Side-chain swaps in a minibinder against an anti-sigma factor antagonist

A phenylalanine sits on a loop of the anti-sigma factor antagonist from Moorellaceae, beside helices that present leucines and valines among charged residues. This surface is the target of a helical minibinder of 63 residues. Every structure and effect on binding here is a computed, presumably reasonable guess rather than a measurement.

Target sequence: MLAISITKGDYGRCLNLKGELDMETLATLEQAAEVQEGERQLKINLAGVSFIDSTGLRGLLEIQRRWSMKGGEVRVINPCPEIAEVFRLVGMEELLDYSDQSKVTGGEY

Starting binder: MTDLEFDIETFIIAKKIRDYYRYRVETENLSERKRKMFMKAIRKAVKDMITAAERVIAQLKAM

Predicted structure:
């Protein structure tokens, strides 16, 4: 099961996901992630996501491809440690966006 | 990224996911719910590998 709530801003929108991302739930995400006119960025918030499988990961890559074709970008935020490990394992860590998370040192690096 | 590169990458991802969950099923004390979920993920990853491989073959033949 996957629930999505949407937060809109001037940059585009943030999809707040809760549940599991797999073949049975991917269509819900794909519908919510459609590129809309004038949007520059899509954020996919995984704070509520407890599980993701190979189909879910492929779907995220496909969404990223579609946004890129329209000149936009997709950023993934707030994965739990297990989900972040999965992203690193499969080489998708470049989608992870930590820029809003923390500035422990306070400087640019 | 070309369609060929995407399908190759999709195959690689599915294989890594299959191996990851297989290792966890073999080594962890899983609840019955988690065990069923991981086994389903393994079977789906194998199916995704097959689908991606078929697409790679089709694209290579079209070249």
């Amino acid at each position: 099961m996957l629930a999505i709530s949407i937060t809109k801003g001037d940059y585009g929108r943030c999809l707040n996901l809760k549940g599991e991302l797999d073949m049975e739930t991917l269509a819900t995400l794909e519908q919510a992630a459609e590129v809309q006119e004038g949007e520059r960025q899509l954020k996919i918030n995984l704070a509520g996501v407890s599980f993701i499988d190979s189909t879910g990961l492929r779907g995220l890559l496909e969404i990223q491809r579609r946004w890129s074709m329209k000149g936009g970008e997709v950023r993934v935020i707030n994965p739990c440690p297990e989900i972040a490990e999965v992203f690193r394992l499969v080489g998708m860590e470049e989608l992870l966006d930590y820029s809003d998370q923390s500035k422990v040192t306070g400087g640019e690096y | 990224m070309t369609d060929l590169e995407f399908d190759i990458e999709t195959f690689i991802i599915a294989k890594k996911i299959r191996d990851y969950y297989r290792y966890r099923v073999e080594t962890e004390n899983l609840s019955e719910r988690k065990r069923k979920m991981f086994m389903k993920a393994i079977r789906k990853a194998v199916k995704d590998m097959i689908t991606a491989a078929e697409r790679v073959i089709a694209q290579l033949k079209a070249m």

Each mutant carries one swap in the working design, meaning the best binder so far.

When it comes to Tyr21Leu, in the binder's first helix, predicted binding gets worse. The tyrosine rests against target Phe51 and hydrogen-bonds to the backbone of target Ile52. The leucine mutant cannot be placed reliably on the target, so its contacts offer no explanation. Tyr21 stays.

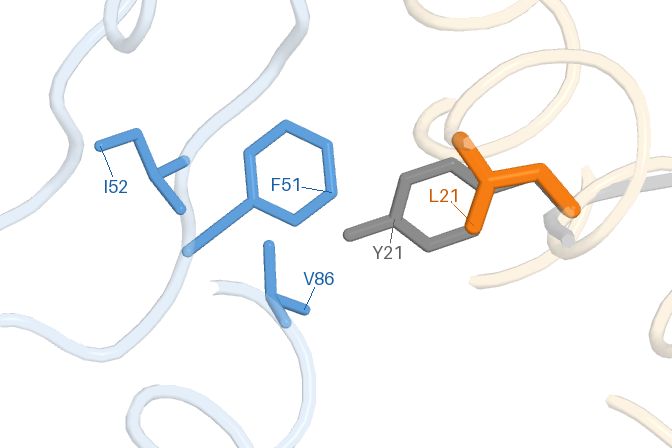
Tyr21Leu laid onto the earlier design's pose, with the old side chain gray, the new one orange, and target Phe51, Ile52 and Val86 blue. In every panel, a dashed line is a polar contact in that particular model; the text follows the consensus of the predictions, so the two can differ.

With Glu9Arg, also in the first helix, the modelled association seems to improve greatly. The glutamate only grazes target Val90. Arginine lies along target Leu61, hydrogen-bonds to the backbone of Gly91 and forms a salt bridge with Glu94. Its long stem and positive tip probably suit this meeting of nonpolar surface and negative charge. Arg9 joins the working design.

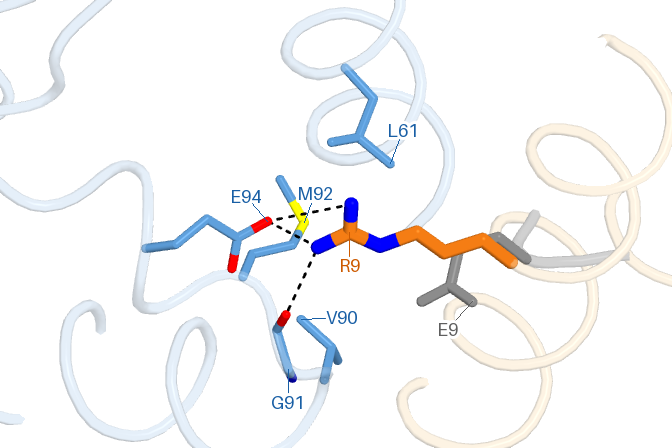
Glu9Arg with target Leu61, Val90, Gly91 and Glu94.

For the Asp3Glu mutant, the predicted strength of binding persists. Either acid, near the start of the first helix, pairs with target Arg65, so the extra methylene apparently adds nothing. Asp3 is retained.

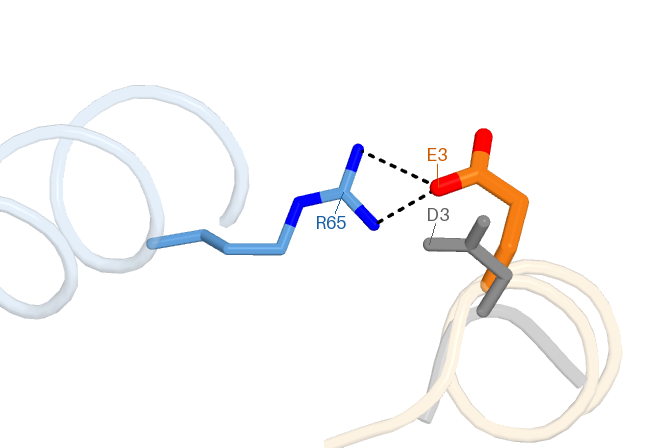
Asp3Glu with target Arg65.

What Lys16Trp does to computed binding is essentially nothing. This first-helix lysine touches target Leu89 and Val90 and hydrogen-bonds to the Leu89 backbone, while tryptophan keeps only the packing against Leu89. The broad ring may make up for what is lost, but the swap is not adopted.

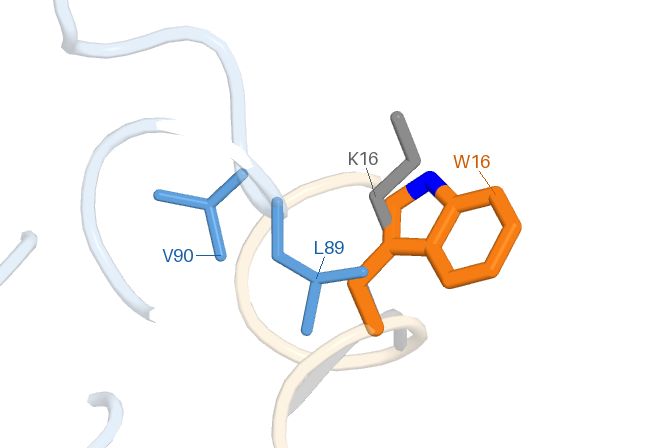
Lys16Trp beside target Leu89 and Val90.

Basically, Arg9Met pushes predicted binding far downward. Methionine still covers target Leu61, but cannot donate a hydrogen bond to Gly91 or pair with Glu94. Because the packing survives, the comparison suggests that arginine's value lies mostly in its charged tip. Arg9 remains.

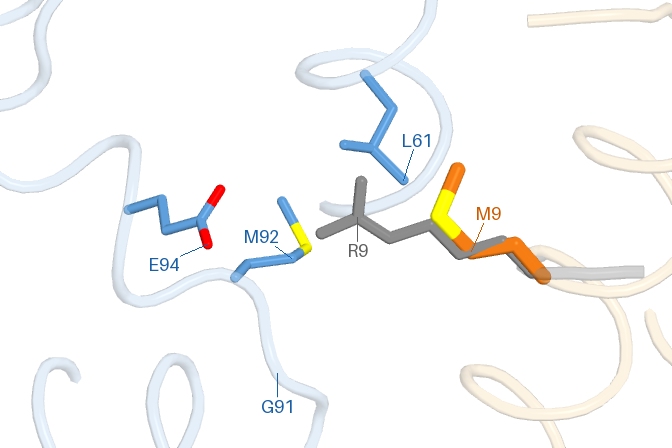
Arg9Met with target Leu61, Gly91, Met92 and Glu94.

Now, when it comes to Ala41Ile, in the second helix, modelled binding gets worse. Alanine hardly reaches target Phe51 and Asp53. Isoleucine does meet Phe51, but binder Tyr21 and Met37 lose that ring, and binder Lys16 no longer packs against target Leu89. The added bulk seems to displace its neighbours, so alanine stays.

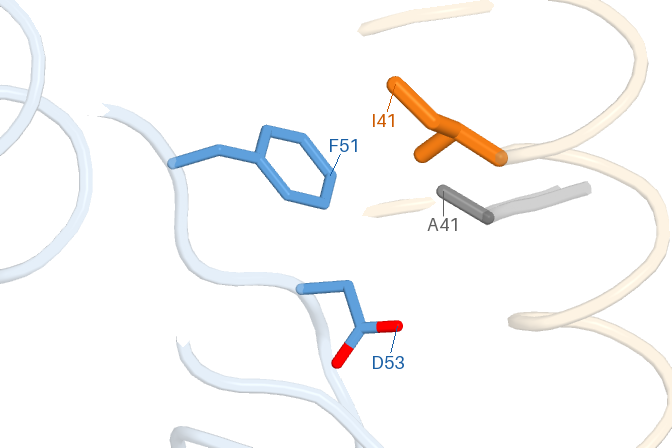
Ala41Ile near target Phe51 and Asp53.

With Thr10Glu, the predicted association deteriorates sharply. Both side chains lie against target Arg58 from the first helix, but glutamate also brings a negative charge close to target Glu62. Repulsion is the likely cost, a reminder to check all the nearby charges before placing an acid beside an arginine. Thr10 is kept.

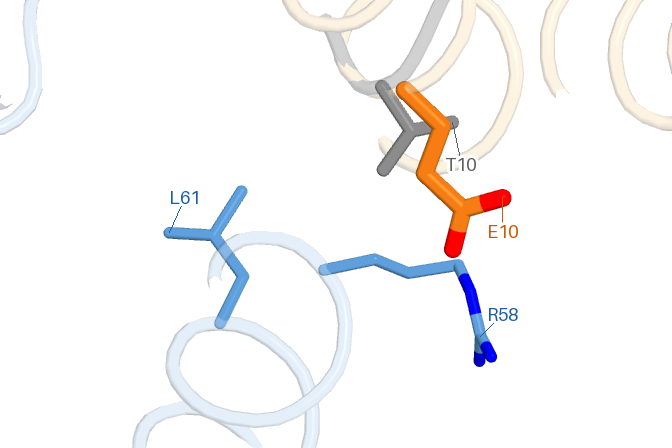
Thr10Glu with target Arg58 and Leu61.

For the Ala41Arg mutant, the computed strength of binding shrinks greatly. Unlike alanine, arginine presses on target Phe51 and forms a salt bridge with Glu82. Polar links also appear from binder Asp7, Tyr21 and Lys44 to target Arg58, Glu82 and Asp53, respectively. Meanwhile binder Ile17, Met37 and Lys44 lose their respective packing against target Val90, Phe51 and Met23. As with isoleucine, bulk here appears to disturb the fit, and the new polar links do not repay the loss. Ala41 remains.

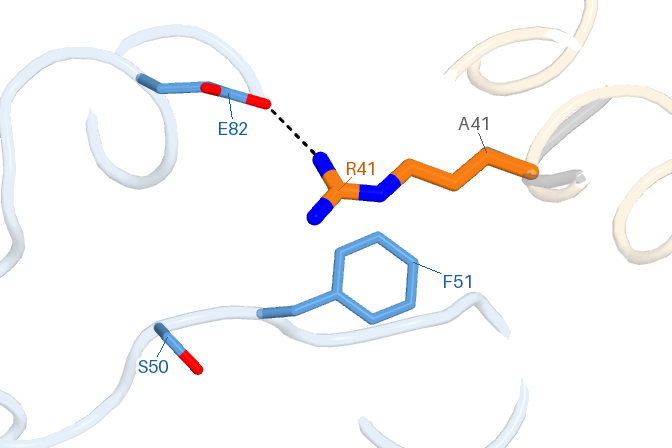
Ala41Arg, with the old binder laid onto the new pose, near target Ser50, Phe51 and Glu82.

What Ile13Met does to predicted binding is reduce it. In the working design, this first-helix isoleucine nestles among target Leu57, Val90 and Met92. Methionine keeps Leu57 and Val90 and reaches Arg58 and Leu61 in place of Met92. A compact, branched side chain may fit better than a long, flexible one that touches more. Ile13 stays.

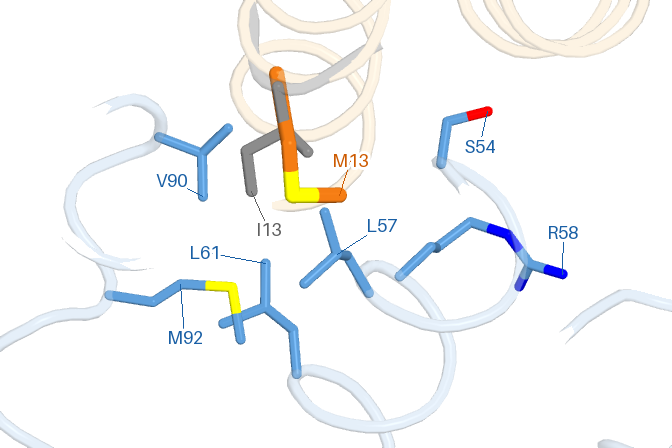
Ile13Met among target Leu57, Arg58, Leu61, Val90 and Met92.

Basically, Tyr20Phe moves expected binding nowhere. Either ring extends from the first helix onto target Val86 and Leu89, which suggests that the hydroxyl contributes little. The working design keeps tyrosine.

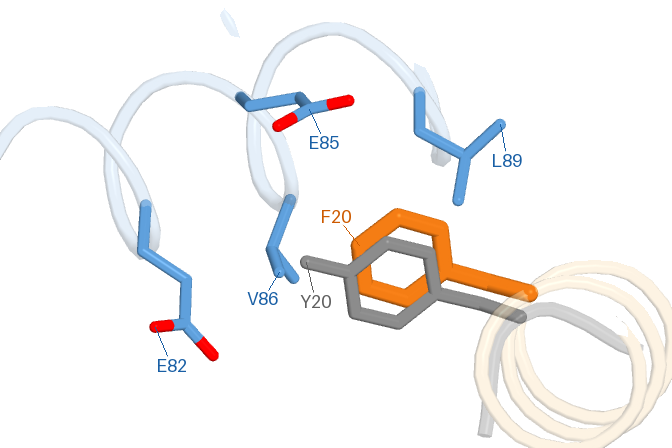
Tyr20Phe with target Glu82, Glu85, Val86 and Leu89.

When it comes to Met37Tyr, in the second helix, predicted binding gets much worse. Both residues contact target Phe51, though binder Lys44 slips away from target Met23. A rigid ring may fit less easily than pliable methionine, but the contacts do not explain so large a drop. The swap is discarded.

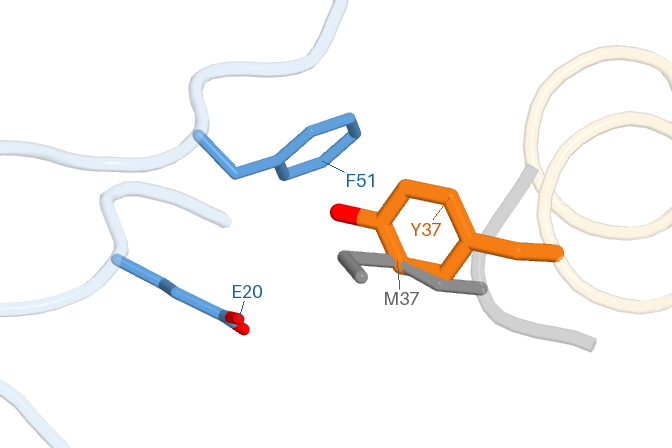
Met37Tyr near target Glu20 and Phe51.

With Ile13Val, the modelled association seems to hold. Valine retains target Leu57 and Val90 but not Met92, and binder Lys44 loses its hydrogen bond to target Thr55. Since methionine also gives up Met92 and fares worse, a compact, branched shape probably matters more than that contact. Isoleucine is carried forward.

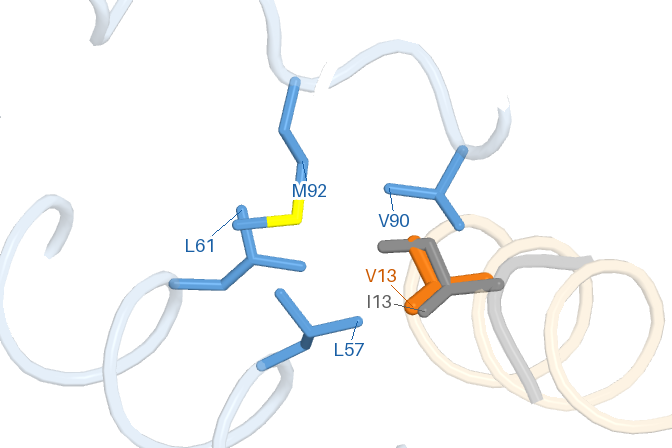
Ile13Val among target Leu57, Leu61, Val90 and Met92.

For the Lys44Gln mutant, the predicted strength of binding grows. The second-helix lysine leans on target Met23 and hydrogen-bonds to Thr55, whereas glutamine makes only the hydrogen bond. The contacts alone do not account for the gain, although a neutral amide may be cheaper to withdraw from water than a charged amine. Gln44 joins Arg9 in the working design.

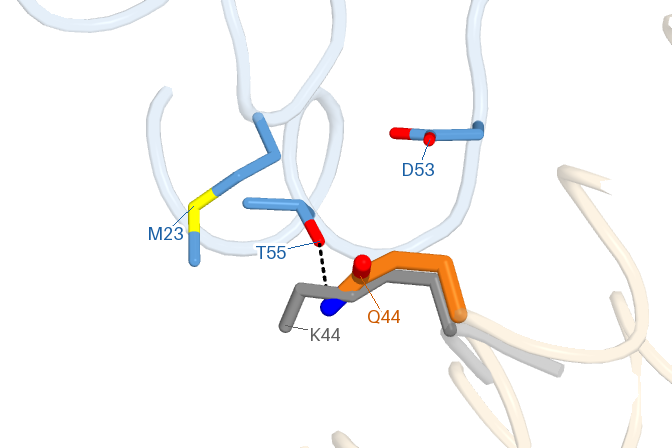
Lys44Gln with target Met23, Asp53 and Thr55.

What Asp48Asn does to computed binding, relative to this new working design, is essentially nothing. From the second helix, aspartate hydrogen-bonds to target Ser54 and Thr55 and to the Thr55 backbone. Asparagine keeps just the side-chain bonds. Elsewhere, binder Gln44 lets go of Thr55 and binder Arg33 pairs with target Glu20. The negative charge seems dispensable, but Asp48 stays.

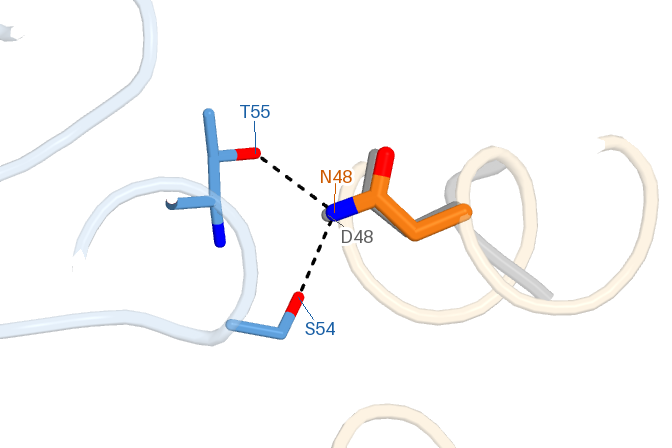
Asp48Asn beside target Ser54 and Thr55.

Basically, Asp48Leu pushes predicted binding neither up nor down. Leucine trades aspartate's hydrogen bonds for packing against target Ser54 and Arg58, and binder Gln44 again loses target Thr55. Hydrogen bonds at an interface compete with water, which may be why packing can substitute for them here. The swap is set aside.

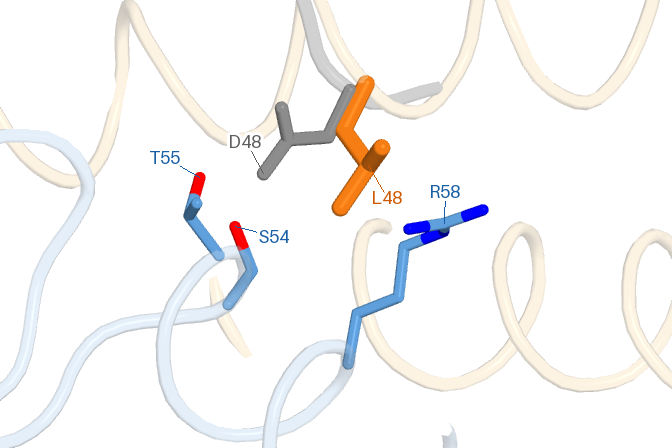
Asp48Leu with target Ser54, Thr55 and Arg58.

Now, when it comes to Tyr20Phe with Gln44 in place, modelled binding stays where it was. The ring still covers target Val86 and Leu89, and a salt bridge gained between binder Arg33 and target Glu20 brings no evident benefit. Tyr20 remains.

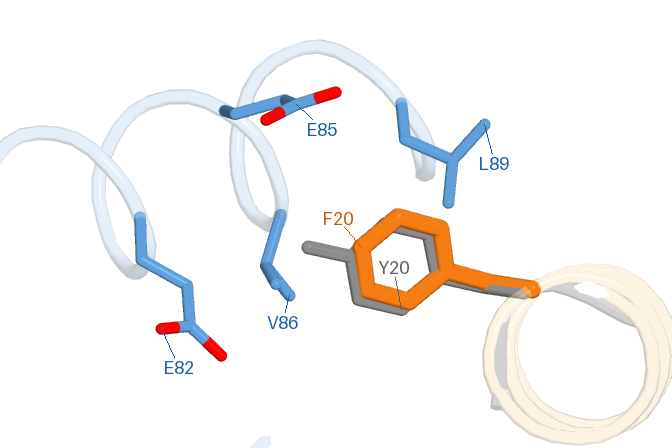
Tyr20Phe beside target Glu82, Glu85, Val86 and Leu89.

With Tyr21Ile, the predicted association seems to hold. Isoleucine keeps contact with target Phe51 without the hydrogen bond to Ile52, while binder Lys16 loses its packing against target Leu89. Neither the aromatic ring nor its hydroxyl therefore looks essential. Leucine's poorer showing may reflect its different branching, though that is uncertain. Tyrosine is retained.

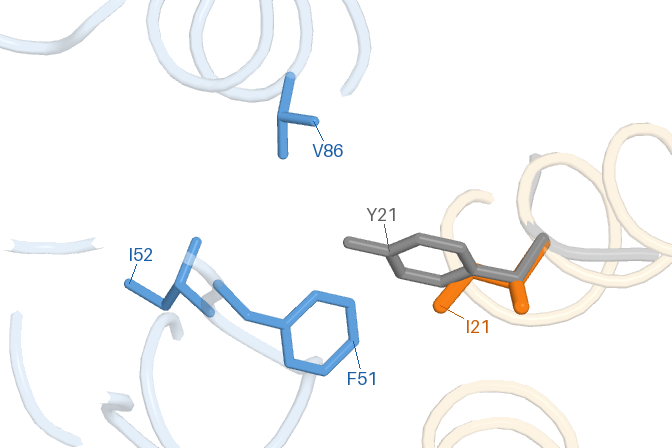
Tyr21Ile with target Phe51, Ile52 and Val86.

For the Ile42Val mutant, the expected strength of binding persists. Neither side chain at this second-helix position makes lasting contact with the target, so removing a methyl group presumably matters little. Ile42 stays.

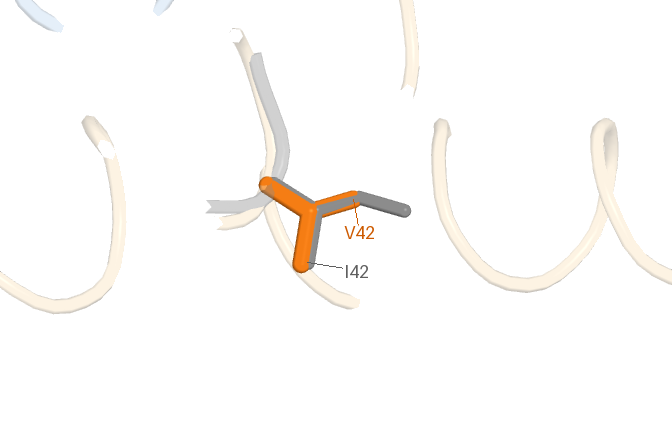
Ile42Val, with no target residue close enough to be drawn.

The best design overall carries Glu9Arg and Lys44Gln. It is predicted to bind far better than the starting binder, and its interface is modelled with confidence.

Best binder: MTDLEFDIRTFIIAKKIRDYYRYRVETENLSERKRKMFMKAIRQAVKDMITAAERVIAQLKAM

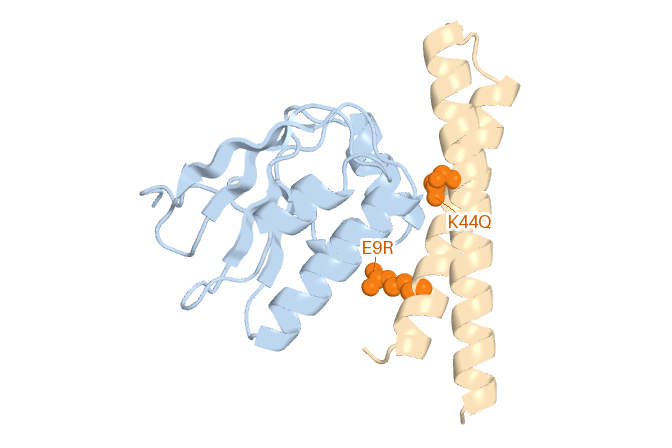
The whole final complex, with the target pale blue, the binder pale orange, and the side chains from Glu9Arg and Lys44Gln as orange spheres.

Against this target, the predictions favor a first helix that covers the nonpolar surface and matches the surrounding charges. Binder Phe6, Ile13, Ile17 and Tyr20 together cover target Leu57, Leu61, Val86, Leu89 and Val90, with a compact, branched residue preferred at 13 and either tyrosine or phenylalanine serving at 20. The clearest preference is for arginine at binder position 9, reaching target Glu94 and the Gly91 backbone. Binder Asp3, Arg24 and, on the second helix, Lys40 add salt bridges to target Arg65, Glu82 and Glu24.

Around target Phe51, the predictions favor a snug cluster on the binder: tyrosine or isoleucine at 21, Met37, Phe38 and a small residue at 41. Near target Thr55, glutamine is preferred to lysine at binder position 44, while position 48 accepts an acid, an amide or leucine. The binder swaps to avoid are those that add bulk at 41, put tyrosine at 37, methionine at 13 or leucine at 21, remove the positive tip at 9, or place an acid at 10 beside target Glu62.